# Reviewing a nanobody against archaeal Gar1

The surface this nanobody covers on Gar1, an archaeal H/ACA RNA-protein complex protein, combines an arginine-rich loop, a short helix and a neighbouring strand and turn. It offers positive charge, exposed backbone and a small hydrophobic patch. Every structure and every verdict on binding here comes from prediction, and none has been measured.

Gar1 sequence: MIFGEKLRLLGRVKNVSHEGKLIVKADFAPAENALVVDGRKRKIGKVIKIFGPVRAPYVAIRPMRGQRALTIIGQELYIPPEGEHGKAKRRDGADRKMSRMQ

Starting nanobody: QVQLQESGGGLVQAGGSLRLSCAASGTIHDDDQFGWYRQAPGKERELVAGIARGTDTNYADSVKGRFTISRDNAKNTVYLQMNSLKPEDTAVYYCAVLKPPDDDDDDYKFYWGQGTQVTVSS

Here is the predicted structure of the unmutated complex.
Amino acid sequence: MIFGEKLRLLGRVKNVSHEGKLIVKADFAPAENALVVDGRKRKIGKVIKIFGPVRAPYVAIRPMRGQRALTIIGQELYIPPEGEHGKAKRRDGADRKMSRMQ
Amino acid sequence: QVQLQESGGGLVQAGGSLRLSCAASGTIHDDDQFGWYRQAPGKERELVAGIARGTDTNYADSVKGRFTISRDNAKNTVYLQMNSLKPEDTAVYYCAVLKPPDDDDDDYKFYWGQGTQVTVSS
């Protein structure tokens, strides 16, 4: 995994949903499946859903294995540069086409 | 696969205390996390307190300094000591266990109790 020199603050963990996802009210919309890290670049989870206003989205994050999700509410989370909008994955149809090519 | 049974809810005057208990049965591991959630009418269910392995705890801002979560691993029981109760603490309180992903799945899984009503009168 490669982190750029500068992490972009995503926001603070507001809650853990009843489905076990970290909910962050963010200042920007990160890429889907973007890696989410803490301030020490430790892996926290991956973005799985973005919803709400474009400039202040809610971001749902699937915690990584071993993450203590219930105890990190209030913690600041960050997106490495490649996760801001540089993800190469296309629109929702790409996964179906990839399965046929594989 | 996991059963959770809450107890200790009831009616209490503002300023009073209650202690909720959550007995867990079935398959429980040291890496399972426990939480207390609450839901007031017309509101979303929210995390009140969580506890991971050891003494790793977290609390909603609205209950910090008043509520204490603890865990007795020998009895597979989680407690929520609620002091200085306020009318806005009135809700159904749910015990939950959050199980980490297994080898076949990347998702954490919740198992929930039936809930216990806490009512704080003024």
């Amino acid at each position: 995994m490669i982190f750029g020199e500068k992490l972009r603050l995503l926001g603070r963990v507001k809650n853990v949903s009843h489905e076990g996802k970290l909910i962050v009210k963010a200042d920007f919309a990160p890429a889907e499946n973007a890696l989410v890290v803490d301030g020490r670049k430790r892996k926290i989870g991956k973005v799985i859903k973005i919803f709400g206003p474009v400039r202040a989205p809610y971001v749902a994050i699937r915690p990584m294995r071993g993450q203590r999700a219930l105890t990190i509410i209030g913690q600041e989370l960050y997106i490495p540069p490649e996760g801001e909008h540089g993800k190469a994955k296309r629109r929702d149809g790409a996964d179906r086409k990839m399965s046929r090519m594989q | 696969q996991v059963q959770l049974q809450e107890s200790g809810g009831g009616l209490v005057q503002a300023g009073g205390s209650l202690r909720l208990s959550c007995a867990a049965s079935g398959t429980i591991h040291d890496d399972d996390q426990f939480g207390w959630y609450r839901q007031a009418p017309g509101k979303e269910r929210e995390l009140v307190a969580g506890i991971a392995r050891g003494t790793d705890t977290n609390y909603a801002d609205s209950v910090k300094g008043r509520f204490t979560i603890s865990r007795d691993n020998a009895k597979n029981t989680v407690y929520l000591q609620m002091n200085s109760l306020k009318p806005e603490d009135t809700a159904v309180y749910y015990c939950a266990v959050l199980k980490p992903p297994d080898d076949d799945d990347d998702d954490y899984k919740f198992y929930w109790g039936q809930g216990t009503q806490v009512t704080v009168s003024s």

Numbering is sequential along each chain and follows no antibody scheme. At the start, the nanobody's CDR1, CDR2 and framework gather around Gar1's L70, T71 and I73, while its acidic CDR3 reaches toward Gar1's K21, R62 and R65. Each mutant is compared with the parent, the best design up to that point.

## Q33V

Q33V, in CDR1, scores below the parent. The glutamine hydrogen-bonds to the backbone of Gar1's Q67, A69 and L70 and lies against R68 and L70. Valine's side chain cannot make such bonds, which probably explains why the mutant has no reliably placed complex.

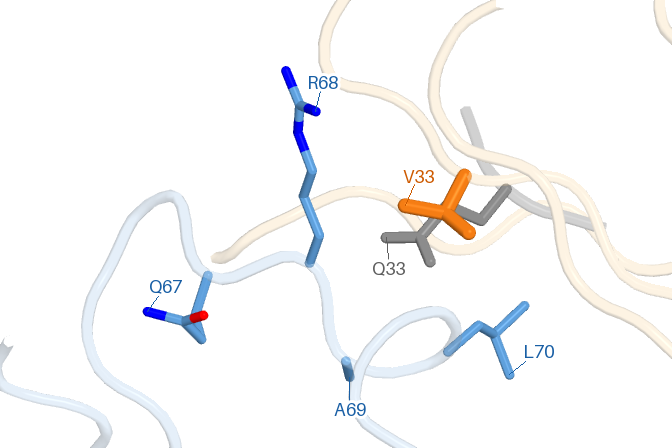
Q33V beside Gar1's Q67, R68, A69 and L70, with the old side chain gray, the new one orange and target residues blue. In every panel, a dashed line is a polar contact in that particular model; the text follows the consensus of the predictions, so the two can differ.

## F34Y

F34Y leaves predicted affinity about level, and the parent stays. Either ring at this CDR1 position only grazes Gar1's L70, and the added hydroxyl finds no partner on the target.

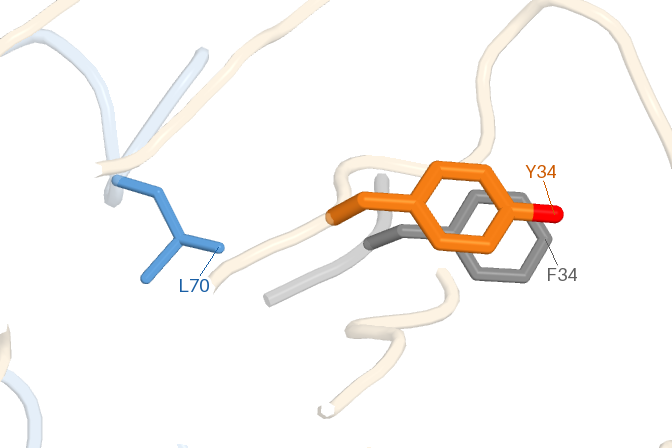
F34Y near Gar1's L70.

## Y108G

With Y108G in CDR3, predicted affinity is higher, and the mutant becomes the parent. The tyrosine rests on Gar1's P63 and hydrogen-bonds to the backbone of M64, G66 and Q67. Glycine instead pairs its own backbone with that of Gar1's E19.

The nanobody's D107 also meets E19, and its N58 bonds to the backbone of L70, although contacts from A52 to Gar1's R68 and from P101 and D102 to R65 disappear. Glycine's flexibility may let CDR3 settle more comfortably against the turn.

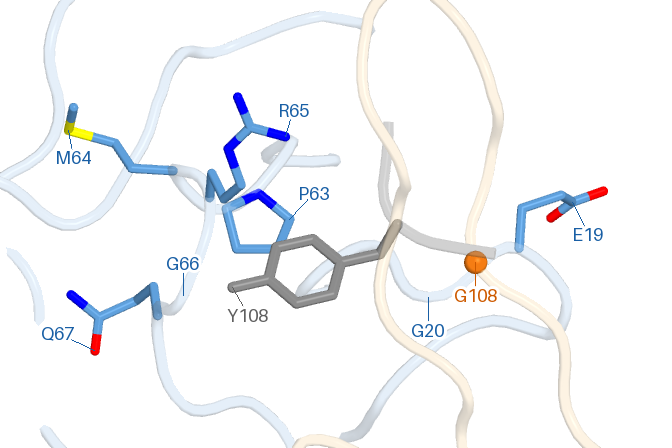
Y108G with Gar1's E19, G20 and P63 through Q67.

## Q33S on the G108 parent

Q33S scores far below the parent. Here the glutamine bonds to the backbone of Gar1's A69 and L70 and leans on L70. Serine is polar but probably too short to reach, and the docking becomes uncertain.

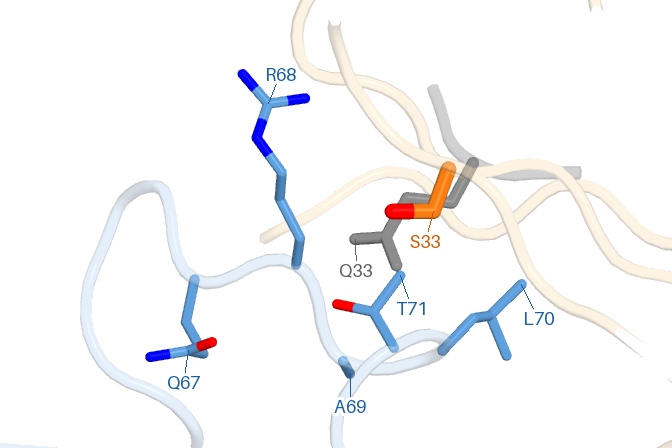
Q33S beside Gar1's Q67 through T71.

## Q33T

Predicted affinity is much lower with Q33T, which yields no trustworthy complex. Threonine combines a hydroxyl with a valine-like shape, but neither appears to replace the long amide that reaches Gar1's A69 and L70.

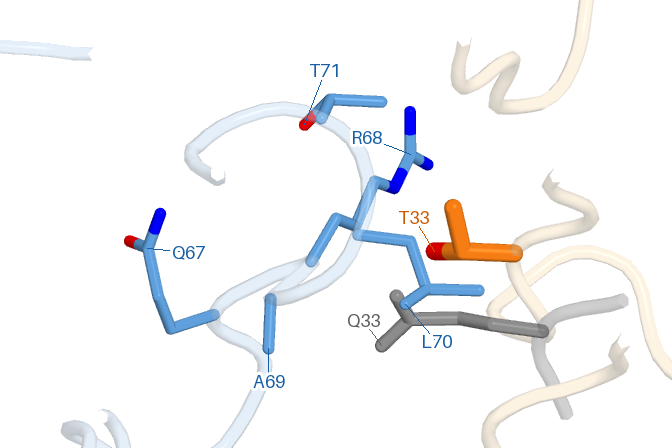
Q33T beside Gar1's Q67 through T71.

## L98V, P101E and D103L

Together, the CDR3 substitutions L98V, P101E and D103L score above the parent, and all are carried forward. V98 keeps the leucine's contact with Gar1's L70. P101 only skims Gar1's R62, whereas E101 forms a backbone hydrogen bond to R65. At position 103, a salt bridge with R65 gives way to leucine nestled against P63, Q67 and A69.

The pose shifts as well. The nanobody's framework Y37 bonds to the backbone of Gar1's V16 and S17, and its L47 meets V16, while D56, N58 and D107 each give up contact. Added nonpolar burial is a plausible benefit, but no single substitution can take the credit.

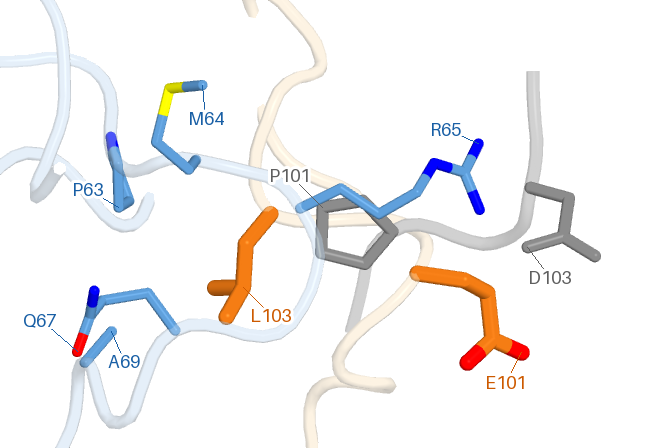
D103L and P101E with Gar1's P63, M64, R65, Q67 and A69, the old binder laid onto the new pose.

## Q33S on the L103 parent

In the shifted pose, Q33S scores well below the parent and cannot be placed reliably. The glutamine bonds to the backbone of Gar1's Q67, A69 and L70, and the altered CDR3 apparently cannot make up for its loss.

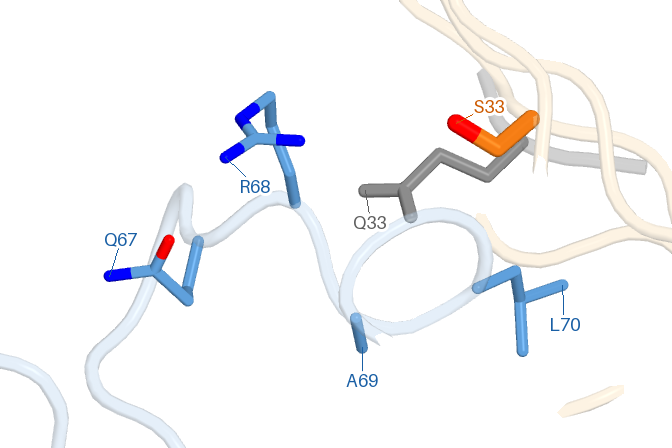
Q33S with Gar1's Q67 through L70, the mutant laid onto the parent's pose.

## F34M

F34M gives lower predicted affinity. Methionine, like phenylalanine, only brushes Gar1's L70, and the nanobody's Y37 even gains contact with that leucine. The contacts do not explain the decline.

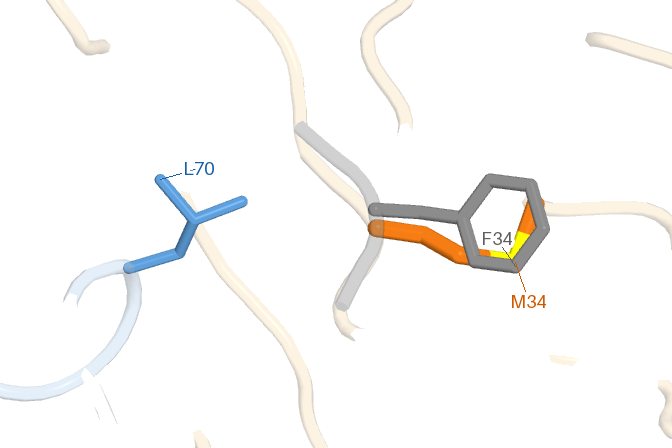
F34M near Gar1's L70.

## G35Y, G50E and T57G

The mutant combining G35Y in CDR1 with G50E and T57G in CDR2 scores far below the parent, with no dependable docking. The original residues make only glancing contact with Gar1's L70 or T71. Replacing the glycines may crowd that helix, though the effects cannot be separated.

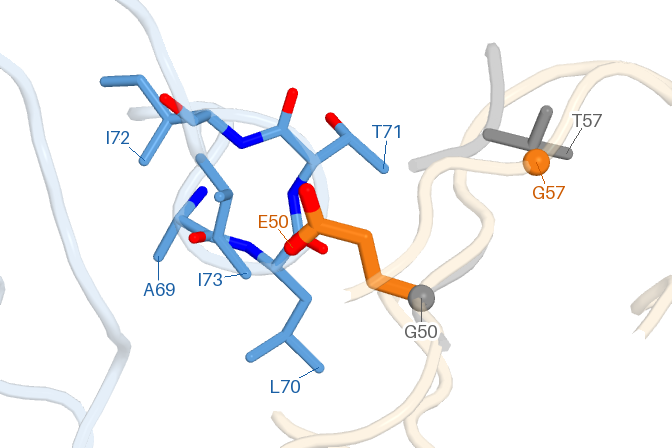
G50E and T57G with Gar1's A69 through I73, the mutant laid onto the parent's pose.

## F110L

Predicted affinity is higher with F110L in CDR3, so it joins the parent. Phenylalanine sits against Gar1's G20 and L70, while leucine just brushes S17, H18 and G20. The nanobody's R45 gains a backbone hydrogen bond to Gar1's N15, and G108 pairs with E19 again, though Y37 loses its bond to S17. The smaller side chain may let the backbones align better.

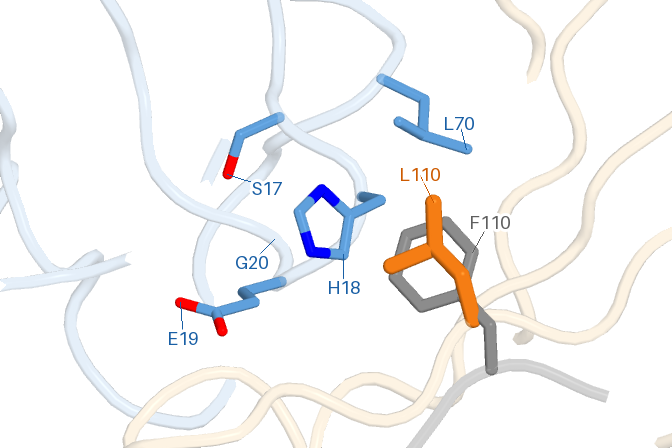
F110L with Gar1's S17 through G20 and L70.

## F34L

F34L scores below the parent. Contact with Gar1's L70 remains marginal. Elsewhere, the nanobody's N58 gains a bond to the backbone of Gar1's T71, and G108 loses its pairing with E19. Since tyrosine is tolerated while methionine and leucine fall behind, an aromatic ring here may support the nanobody's own structure.

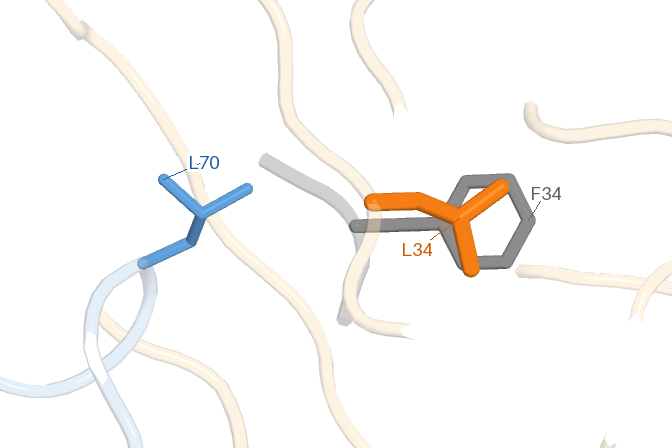
F34L near Gar1's L70.

## V98F

V98F brings a much lower predicted affinity, and the complex is no longer well defined. Valine sits against Gar1's L70, as leucine does in earlier designs. A rigid aromatic ring is probably too bulky for that space.

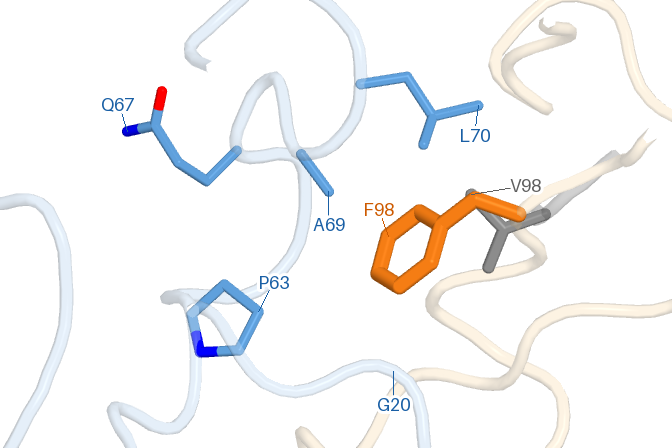
V98F with Gar1's G20, P63, Q67, A69 and L70.

## Q33I

Q33I falls far below the parent and has no credible docking. Isoleucine could in principle mimic the glutamine's contact with Gar1's R68 and L70, but not its bonds to the backbone. Hydrophobic contact alone seems insufficient here.

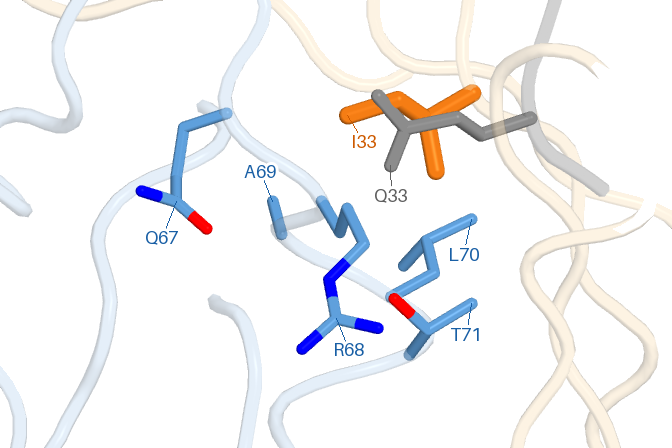
Q33I beside Gar1's Q67 through T71.

## Q33S on the L110 parent

With L110 in place, Q33S again gives much lower predicted affinity and an unresolved pose. The glutamine's bonds to Gar1's Q67, A69 and L70 appear to anchor this parent too.

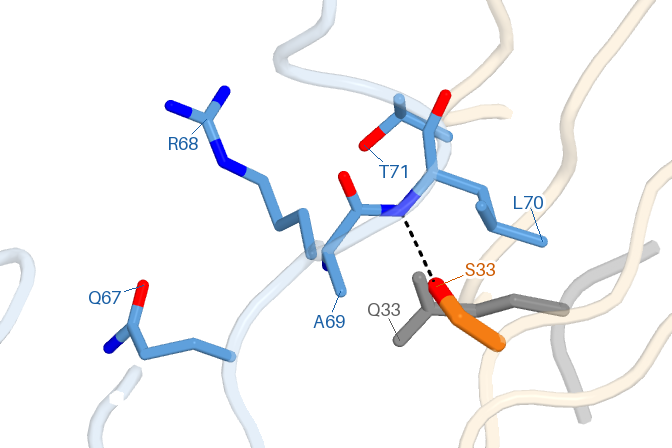
Q33S beside Gar1's Q67 through T71.

## L103Y

L103Y scores far below the parent, leaving the binding mode uncertain. Leucine fits against Gar1's P63, Q67 and A69. Tyrosine is longer and stiffer, and may not fit where the smaller leucine and the original aspartate are accommodated.

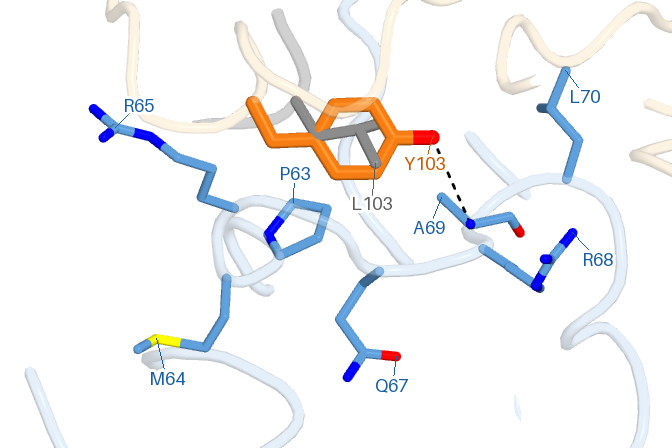
L103Y with Gar1's P63 through R65 and Q67 through L70.

## N58G

N58G, in CDR2, scores above the parent and is kept. Asparagine contacts Gar1's T71 and I73 and hydrogen-bonds to the backbone of I73, while glycine hardly reaches either. The contacts do not account for the gain, though removing the side chain might ease a tight fit.

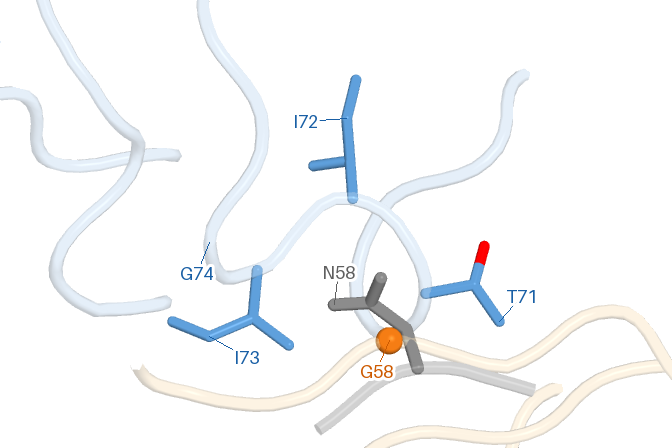
N58G beside Gar1's T71 through G74.

## G50L

Predicted affinity is far lower for G50L in CDR2, and no convincing complex emerges. The glycine lies at the edge of contact with Gar1's L70, T71 and I73. A leucine probably takes up room those residues need, which also fits the earlier mutant containing G50E.

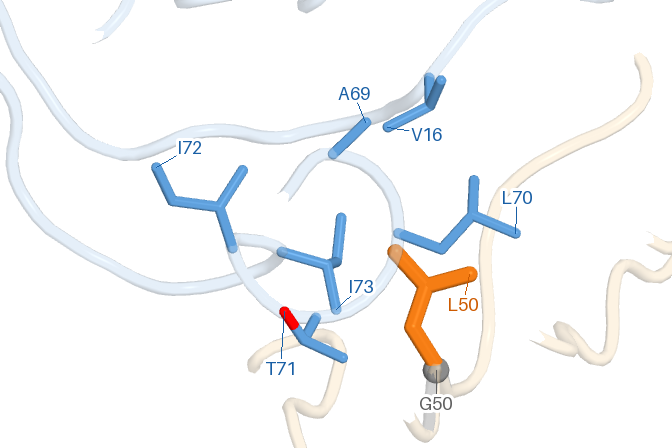
G50L with Gar1's V16 and A69 through I73, the mutant laid onto the parent's pose.

## G108Y

Restoring the tyrosine with G108Y scores below the parent. The ring lies against Gar1's G20, P63 and A69, but the backbone pairing with E19 is gone. The nanobody's D107 gains a salt bridge to Gar1's K21, while D56 loses its bridge to R68. Q33 gains contact with A69 but loses its bond to Q67 and its nonpolar contact with L70. The ring seems to disturb better interactions than it adds.

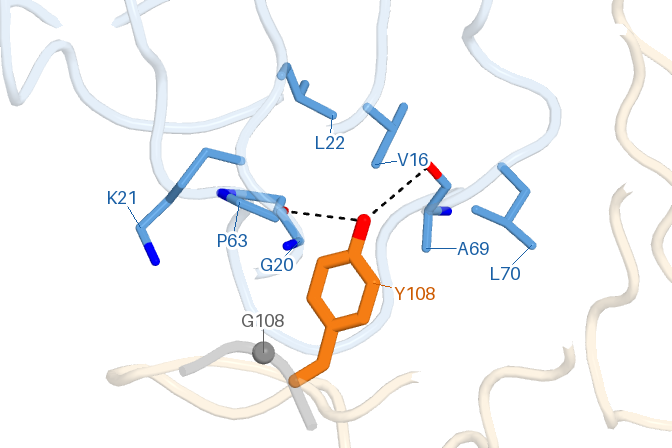
G108Y with Gar1's V16, G20, K21, L22, P63, A69 and L70.

## The resulting design

The best design overall carries N58G, L98V, P101E, D103L, Y108G and F110L. Its predicted affinity is far higher than the starting nanobody's, and its interface is modelled with confidence.

Final nanobody: QVQLQESGGGLVQAGGSLRLSCAASGTIHDDDQFGWYRQAPGKERELVAGIARGTDTGYADSVKGRFTISRDNAKNTVYLQMNSLKPEDTAVYYCAVVKPEDLDDDDGKLYWGQGTQVTVSS

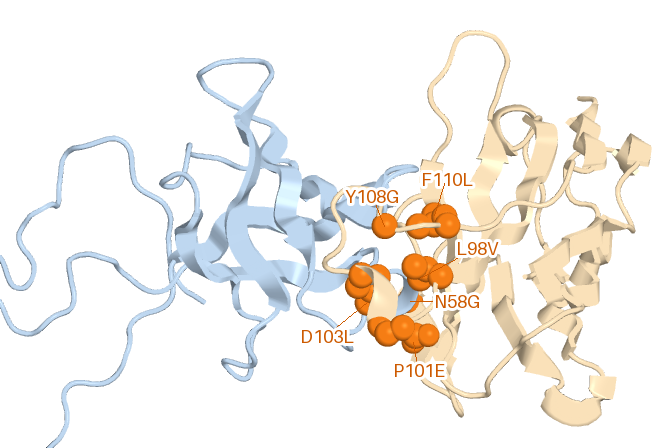
The whole final complex, with Gar1 pale blue, the nanobody pale orange and the side chains that differ from the start as orange spheres.

## What Gar1 asks of a binder

Above all, the predictions favor glutamine at nanobody position 33, long and polar enough to bond to the backbone of Gar1's Q67, A69 and L70. They also favor modest aliphatic side chains: the nanobody's L47 and V98 around Gar1's L70, and its L103 against Q67 and A69.

Along Gar1's strand and turn, the modelled interface relies largely on backbone hydrogen bonds, from the nanobody's R45 and L47 to N15, Y37 to V16 and G108 to E19. Glycine is preferred at nanobody positions 58 and 108, leucine over phenylalanine at 110, and an aromatic ring at 34.

Aspartates complement Gar1's arginines, pairing the nanobody's D56 with R68, D61 with R12, D104 with R65 and D106 with R62, though none of these pairs is tested directly. The nanobody's K64 leaves a like charge near Gar1's R12.

The predictions argue against short or nonpolar replacements at nanobody position 33, aromatics at 98, 103 and 108, and a bulky side chain in place of G50. On this surface, room for a close approach often appears to count for more than extra side-chain contact.